# Mutating a nanobody against coenzyme PQQ synthesis protein D

The target is coenzyme PQQ synthesis protein D from unclassified Planctomycetota.

Target sequence: MVTSQTCLRLGDDVSFESMGNDQGSVILSLGSGYLYTCNDTTAAFLSELDGRRTVGAVVTALEARFAVERERLESDLLALAEELLAERIVAVVS

Starting nanobody, numbered sequentially along the chain: QVQLVESGGGLAKPGGSLRLSCVATGTIRRIIAMGWYRQAPGKDRELVAEITSDGSTNYADSVKGRFTISRDDAKNAVYLQMSDLKSEDTAVYYCNILSLPRPDSFDLRAHYWGQGTRVTVSS

Modelled complex:
């Protein structure tokens, strides 16, 4: 279970790249060959993962970029993190 | 691993018919759309037909009334019945499945593509 105290990093075989302007981002899992597209919220979250900060610290870094109260943003990003973990797009740093 | 396997392409005469099939191996969670795209030499890949999970269909104007898309959810399969074929239908046809692998995704969409099946319509 991902919590605000969890630290995450991109999965070892994962790359992502912004498509620019309204196109969102593309995530490629090199191990599986699967391709994902995602929105700007997911791309922003992934771009802030450095393997050292907790999810809570990442929420703080993103707080100014989204017009939503912190508790709602945190809840949404924790749910997103669970999805990304389940797809092995991210991994837990132990 | 998921693989999409297309079949049913080949050579047809104008006015003829072909039925394309695409079957997924492995498990795909929460399919939201299945479809067929085609690419003719020197052209961009274009949507031919699409069927969403609620059964709604969408067709390119150039194939309306001639092509019919259908799906079999038990097999994770999608089909394209092609009738009244024309030379301009000559292309490589690609199966595509779009999924939402987890509920409440933040528009995280998984895209699966087949390797294509060639359709040639020649007089």
């Amino acid at each position: 279970m991902v919590t605000s105290q969890t630290c995450l990093r991109l999965g070892d075989d994962v790359s992502f790249e912004s498509m620019g302007n309204d196109q969102g981002s593309v995530i490629l899992s090199l191990g599986s060959g699967y391709l994902y597209t995602c929105n700007d919220t997911t791309a922003a979250f992934l771009s802030e993962l450095d393997g050292r900060r907790t999810v809570g610290a990442v929420v703080t870094a993103l707080e100014a970029r989204f017009a939503v109260e912190r508790e709602r943003l945190e809840s949404d990003l924790l749910a997103l993190a669970e999805e990304l973990l389940a797809e092995r797009i991210v991994a837990v740093v132990s | 691993q998921v693989q999409l396997v297309e079949s049913g392409g080949g050579l047809a005469k104008p006015g003829g018919s072909l039925r394309l099939s695409c079957v997924a191996t492995g498990t795909i969670r929460r399919i939201i759309a299945m479809g067929w795209y085609r690419q003719a030499p020197g052209k961009d890949r274009e949507l031919v037909a699409e069927i969403t999970s609620d059964g709604s269909t969408n067709y390119a104007d150039s194939v309306k009334g001639r092509f019919t898309i259908s799906r079999d959810d038990a097999k994770n399969a999608v089909y394209l019945q092609m009738s009244d074929l024309k030379s301009e239908d000559t292309a490589v046809y690609y199966c595509n499945i779009l999924s939402l692998p987890r509920p409440d995704s933040f528009d995280l969409r998984a895209h699966y593509w087949g390797q294509g099946t060639r359709v040639t319509v020649s007089s």

Every structure and every change in binding described here is a prediction, not a measurement.

## 1. H111N

In the binder's CDR3 loop, H111 pairs its backbone with target L35, rests against Y36 and T37, and hydrogen-bonds to T37. Is H111N a favourable change?

No, it is predicted to be unfavourable, and no reliable pose emerges. Asparagine could keep the backbone pairing, so the loss probably reflects the missing histidine ring. The starting design remains our reference.

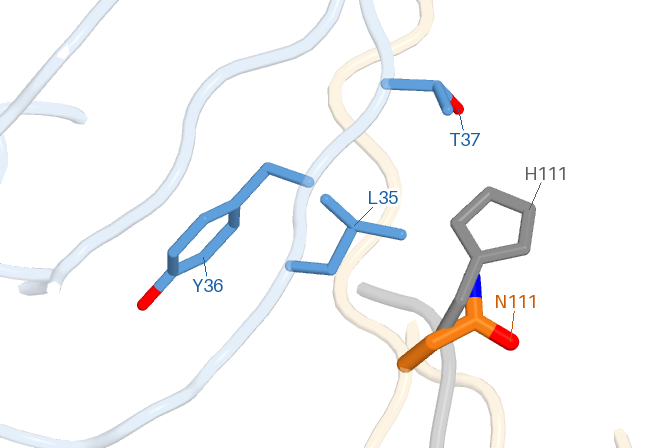
H111N beside target L35, Y36 and T37, with the old side chain gray, the new one orange and target residues blue. Here and below, any dashes link polar atoms that lie close in one sampled model; the description keeps to bonds found in a majority of the models.

## 2. P103I and L108Y

Also in CDR3, P103 makes no lasting target contact, while L108 touches the target's Y36 and I89. Is P103I with L108Y an upgrade or a downgrade?

A predicted downgrade, with the binder's placement uncertain. Tyrosine may be too bulky, or the loop may need proline's stiffness; this candidate cannot separate the two.

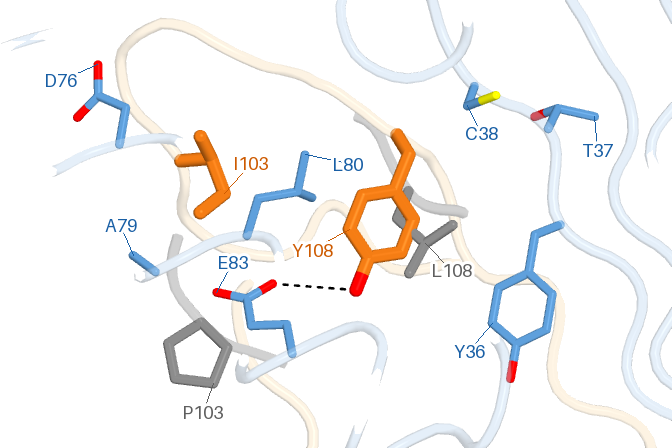
P103I and L108Y, with target residues including Y36, L80 and E83.

## 3. D107L and L108W

Binder D107 lies against target N39, and binder L108 against target Y36 and I89. Were the binder to carry D107L and L108W, how would it fare?

Likely worse than the reference, and its modelled pose is unreliable. Adding hydrophobic bulk could crowd the interface or deprive target N39 of a polar neighbour.

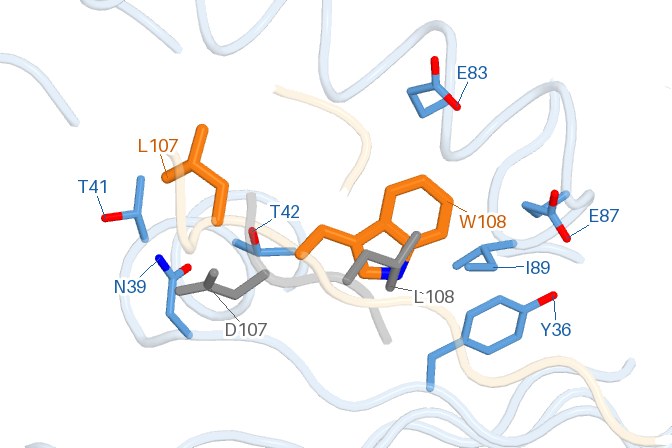
D107L and L108W near target Y36, N39, T42 and I89.

## 4. R109Y

CDR3 residue R109 forms a backbone-to-backbone hydrogen bond with target T37. Is R109Y tolerated without loss of affinity?

No, predicted affinity falls, and no clear pose remains. Tyrosine offers the same backbone groups, so that contact alone does not explain the loss.

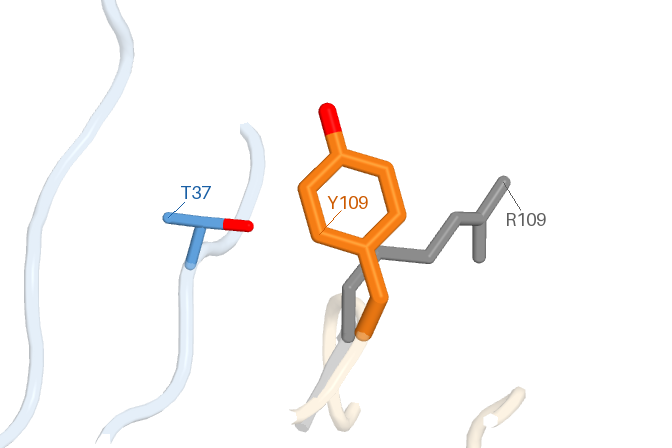
R109Y laid onto the reference pose beside target T37.

## 5. R109W

Consider binder R109 and its backbone bond to target T37 again. Could you say whether R109W is favourable?

It is computed to be unfavourable, without a dependable pose. Both aromatic replacements lose ground, suggesting that arginine's flexibility or charge matters.

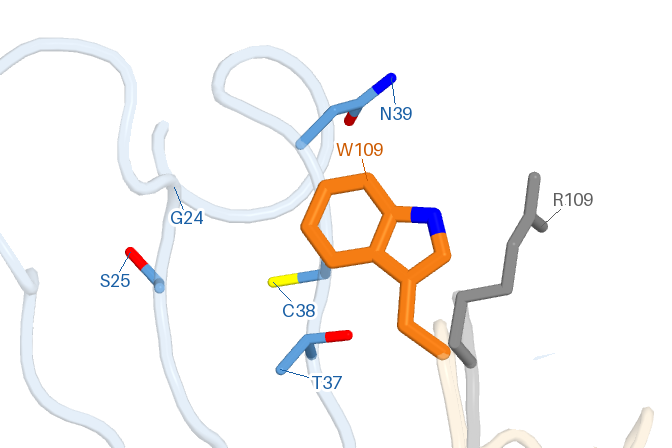
R109W laid onto the reference pose near target S25, T37 and N39.

## 6. R102K and L108Q

In CDR3, R102 leans on target E83, and binder L108 meets target Y36 and I89. Does R102K with L108Q make an upgrade or a downgrade?

A downgrade in the prediction, which leaves the new contacts unresolved. Lysine preserves the charge, making the polar glutamine the likelier cause, though neither mutation is tested alone.

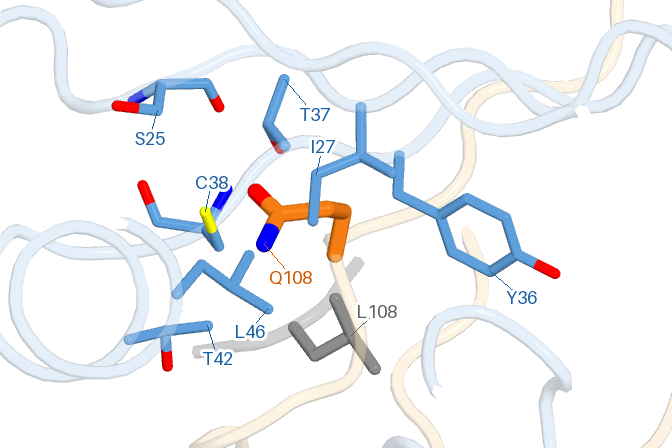
L108Q laid onto the reference pose among target I27, Y36, C38 and T42.

## 7. P101L and R102H

The binder's P101 and R102 touch E87 and E83, respectively, on a target helix. How would a candidate with P101L and R102H fare?

Likely better than the reference, and both mutations are carried forward. L101 touches target Y36 as well as E87, while H102 settles against target A79 and L80. Elsewhere, binder R29 meets target E83, binder F106 and Y112 gain hydrogen bonds to target N39 and E87, respectively, and binder L108 leaves target Y36. Better coverage of nonpolar surface may explain the gain, but the credit belongs to the pair.

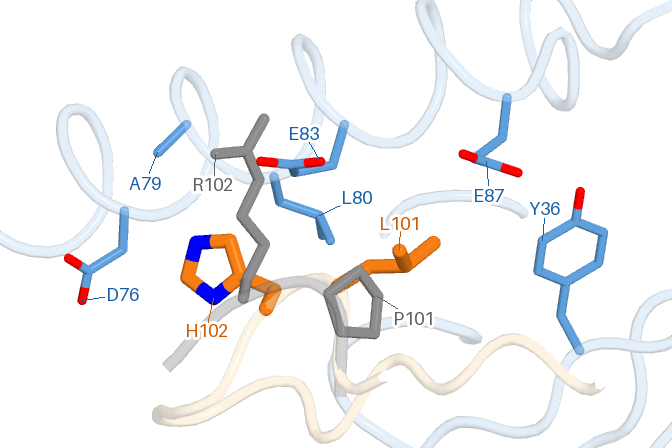
P101L and R102H near target Y36, A79, L80 and E87, with the old binder laid onto the new pose.

## 8. L101I

Binder L101 now spans target Y36 and E87. Is L101I tolerated without loss of affinity?

Yes, predicted affinity is about unchanged, and the reference keeps leucine. Isoleucine retains target E87 but loses Y36, which binder L108 picks up again. The neighbouring residues seem able to compensate.

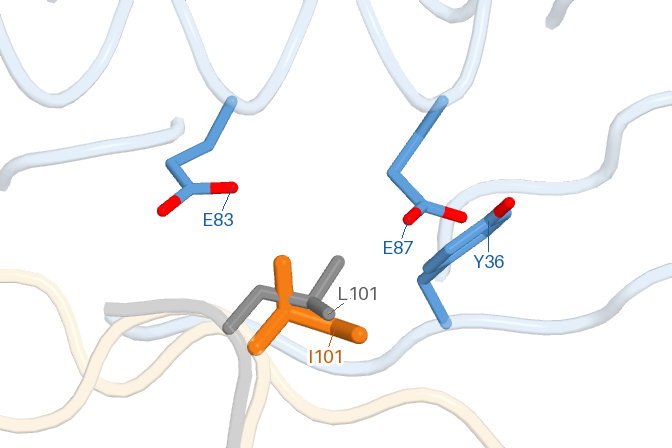
L101I beside target Y36, E83 and E87.

## 9. A110W and H111L

CDR3 residue A110 sits against target Y36, while binder H111 runs along the target strand from L35 to T37. Are A110W and H111L favourable together?

No, they are predicted to be strongly unfavourable, with no trustworthy pose. Leucine cannot make a side-chain hydrogen bond to target T37, and tryptophan may crowd the strand. Either could be responsible.

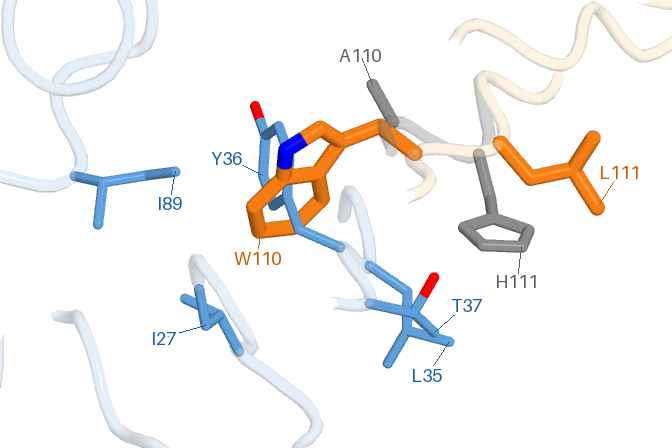
A110W and H111L laid onto the reference pose near target L35, Y36 and T37.

## 10. H111P

Binder H111 hydrogen-bonds to both target T37 and the backbone of target L35. Is H111P an upgrade or a downgrade?

A large predicted downgrade, and the binder cannot be placed with confidence. Proline lacks both a backbone amide hydrogen and histidine's polar ring, so it probably disrupts the strand pairing along with the side-chain contacts.

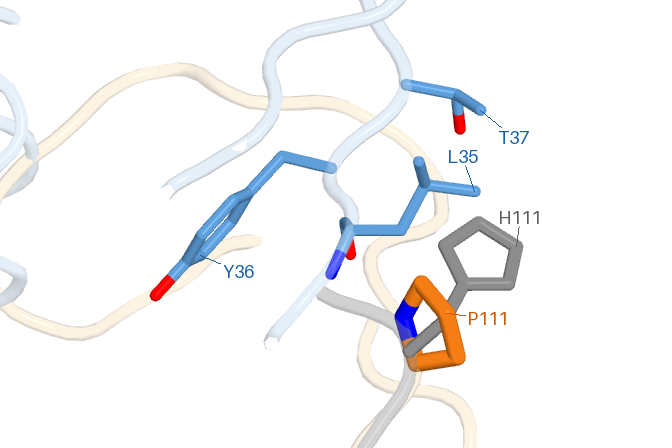
H111P laid onto the reference pose along target L35, Y36 and T37.

## 11. L108N

In the current reference, binder L108 nestles against the target helix at L80 and L84. Were it changed by L108N, how would the binder fare?

Likely worse than the reference, with no settled pose. An amide is probably too polar for this site beside the target's leucines, where it would shed water for little return.

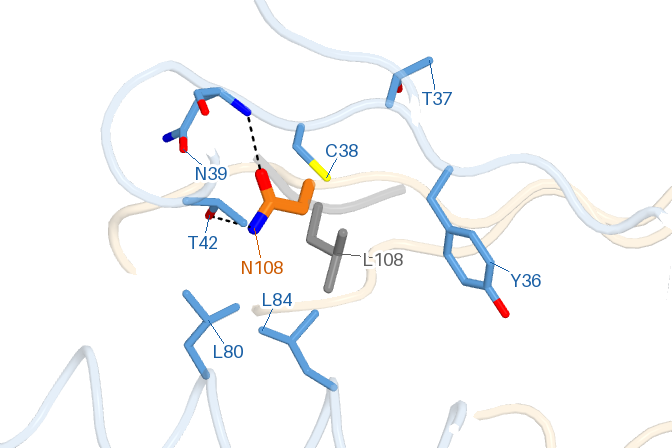
L108N among target C38, T42, L80 and L84.

## 12. L108M

Take the same binder leucine, against target L80 and L84. Can L108M be made without losing affinity?

Yes, computed affinity holds about level, and leucine stays. Methionine keeps those contacts and also reaches target I27, Y36, C38 and I89. Its flexible, nonpolar chain appears to fit, yet touching more residues brings no clear advantage.

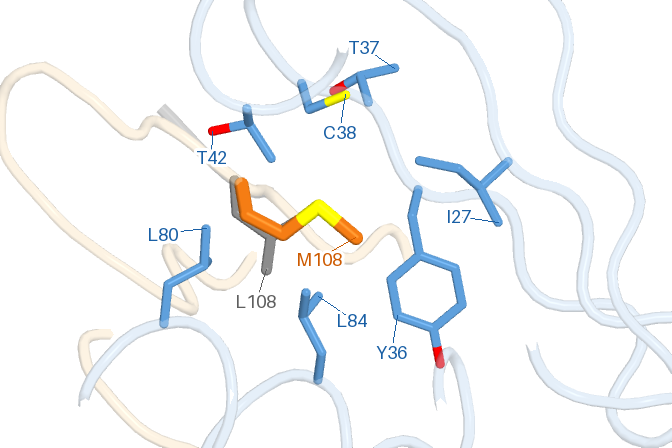
L108M among target I27, Y36, C38, L80 and L84.

## 13. D107S and L108E

Binder D107 contacts target N39, while binder L108 faces target L80 and L84. Would you call D107S with L108E favourable?

The prediction is strongly unfavourable and offers no credible pose. Burying a negative charge beside leucines is a plausible cause, although D107S may contribute.

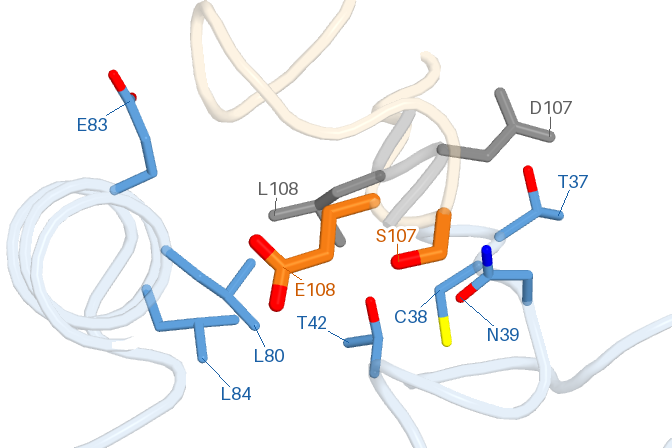
D107S and L108E laid onto the reference pose near target N39, L80 and L84.

## 14. A110K

The binder's small A110 touches target Y36. Is A110K an upgrade or a downgrade?

A large predicted upgrade, and it becomes the reference. Lysine extends along target Y34 and Y36 and forms a salt bridge with E87. Its hydrocarbon stem probably suits the aromatic rings while its charged tip suits the acid. Meanwhile, binder Q1 gains contact with target Y34, binder Y112 loses its bond to target E87, and binder R29 no longer presses against target E83.

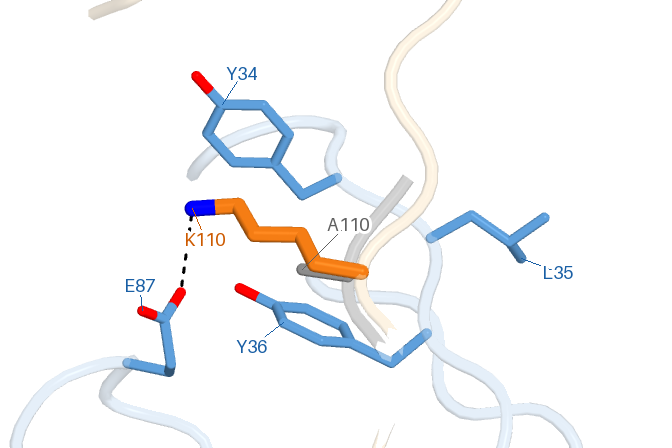
A110K beside target Y34, Y36 and E87.

## 15. F106L and K110R

CDR3 residue F106 lodges among target T41, T42, D76, L77 and L80, with its backbone bonded to N39 and T42. Binder K110 lies along target Y34, Y36 and E87. How would F106L with K110R fare?

Likely far worse than the reference. Leucine keeps most contacts but loses the bond to target N39 and the packing against T42. Arginine retains the salt bridge to target E87 without lying against it. These shifts look modest for so large a loss; side-chain shape may matter at either position.

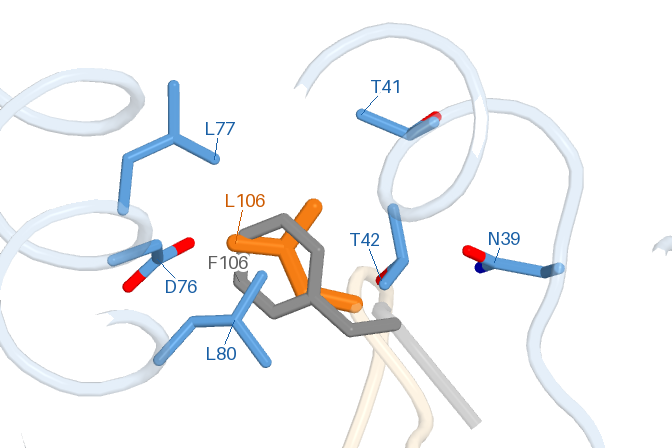
F106L among target T41, T42, D76, L77 and L80.

## 16. R29K

Over in CDR1, R29 forms a salt bridge with target E83. Is R29K tolerated without loss of affinity?

Yes, expected affinity is much the same, and the reference keeps arginine. Lysine makes the same bridge, suggesting that positive charge matters more here than exact shape.

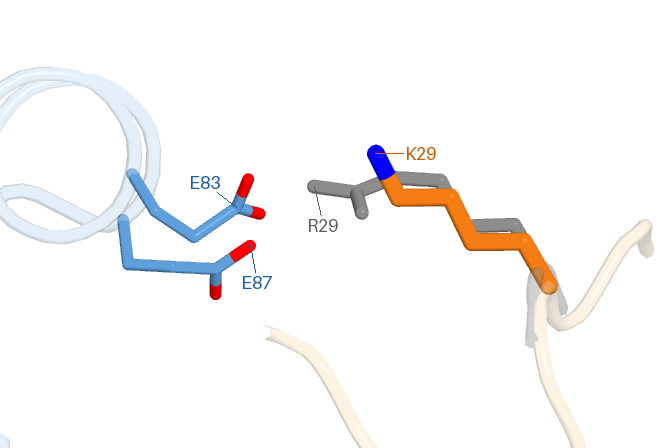
R29K near target E83 and E87.

## 17. L108T

Binder L108 now rests on target L84. Is L108T a favourable change?

It is predicted to be neutral and is not carried forward. Threonine touches target C38 and hydrogen-bonds to T42, while binder F106 shifts its contacts. Having a methyl group and a partner for its hydroxyl may let threonine fit where asparagine, in an earlier reference, does poorly.

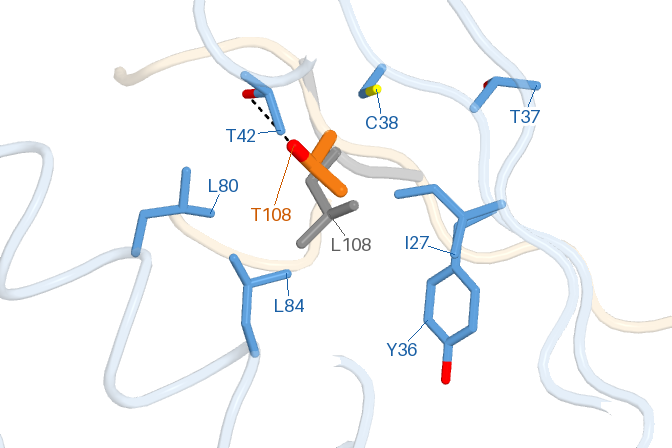
L108T among target C38, T42, L80 and L84.

## 18. F106D and Y112R

Binder F106 sits between the target's helical segments around T42 and L77, and Y112, at the end of CDR3, touches target Y34. Is F106D with Y112R an upgrade or a downgrade?

A predicted downgrade. Aspartate only grazes target N39, whereas arginine still meets target Y34. Binder D107 gains hydrogen bonds to target N39 and T42, but binder R29 and S105 lose their links to target E83 and N39. Vacating the phenylalanine's site is the likelier cause, though this candidate does not isolate it.

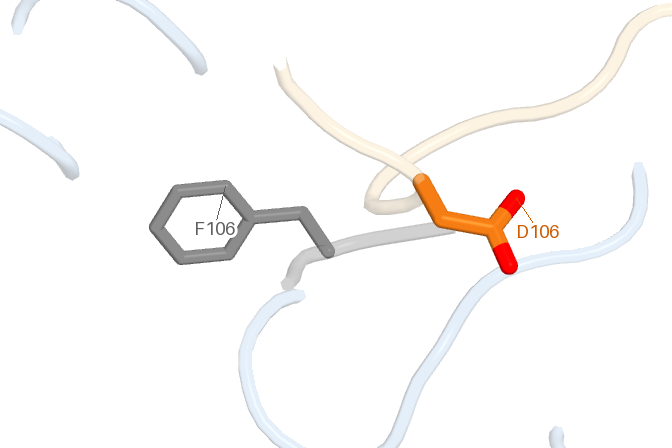
F106D, with the old binder laid onto the new pose.

## 19. S105P

CDR3 residue S105 hydrogen-bonds through its backbone to target N39. Were the binder to carry S105P, how would it fare?

Likely far better than the reference, and the mutation is kept. Proline's backbone bonds to target T41 as well as N39. Binder H102 gains a hydrogen bond to the backbone of target D76, and binder D104 gains one to target N39. Binder F106 reaches target L73 while giving up its N39 bond and its packing against T42. Proline may hold the loop in a shape that suits this surface.

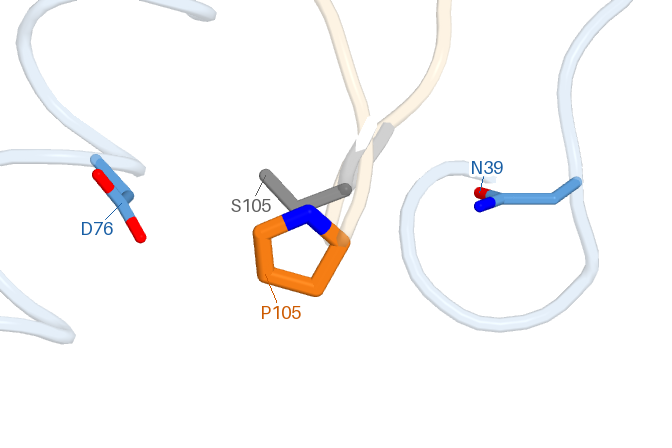
S105P near target N39 and D76.

## What does this target want from a binder?

The best design carries P101L, R102H, S105P and A110K. It is predicted to bind far better than the starting nanobody, with a confidently modelled interface.

Final sequence: QVQLVESGGGLAKPGGSLRLSCVATGTIRRIIAMGWYRQAPGKDRELVAEITSDGSTNYADSVKGRFTISRDDAKNAVYLQMSDLKSEDTAVYYCNILSLLHPDPFDLRKHYWGQGTRVTVSS

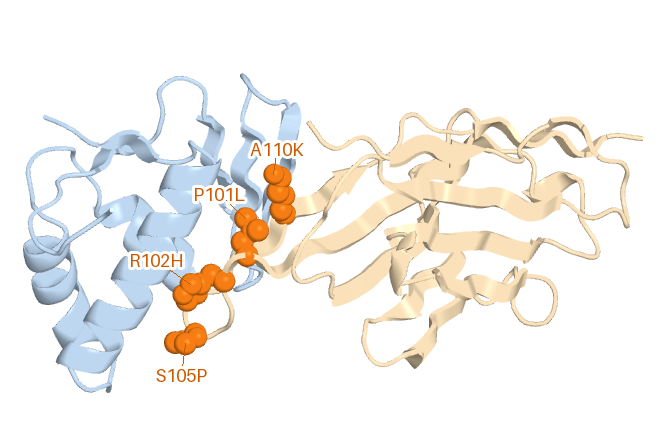
The final complex, with the target pale blue, the binder pale orange and side chains that differ from the start as orange spheres.

The predictions favour a CDR3 that pairs with the target strand from L35 to T37 through the backbones of R109 and H111, with both side chains retained. Between them, lysine at 110 covers the target's tyrosines and reaches its E87. Outside CDR3, either arginine or lysine at binder position 29 serves target E83.

Against the target's helices, the predictions favour leucine at binder position 101 together with histidine at 102, proline at 105 and, on less direct evidence, phenylalanine at 106. Position 101 also accepts isoleucine, and 108 accepts leucine, methionine or threonine.

They argue against aromatic residues at binder position 109, replacing H111, and asparagine at 108. Judging only from paired mutations, they also discourage replacing F106 or D107, and placing large aromatics, glutamine or a negative charge at 108.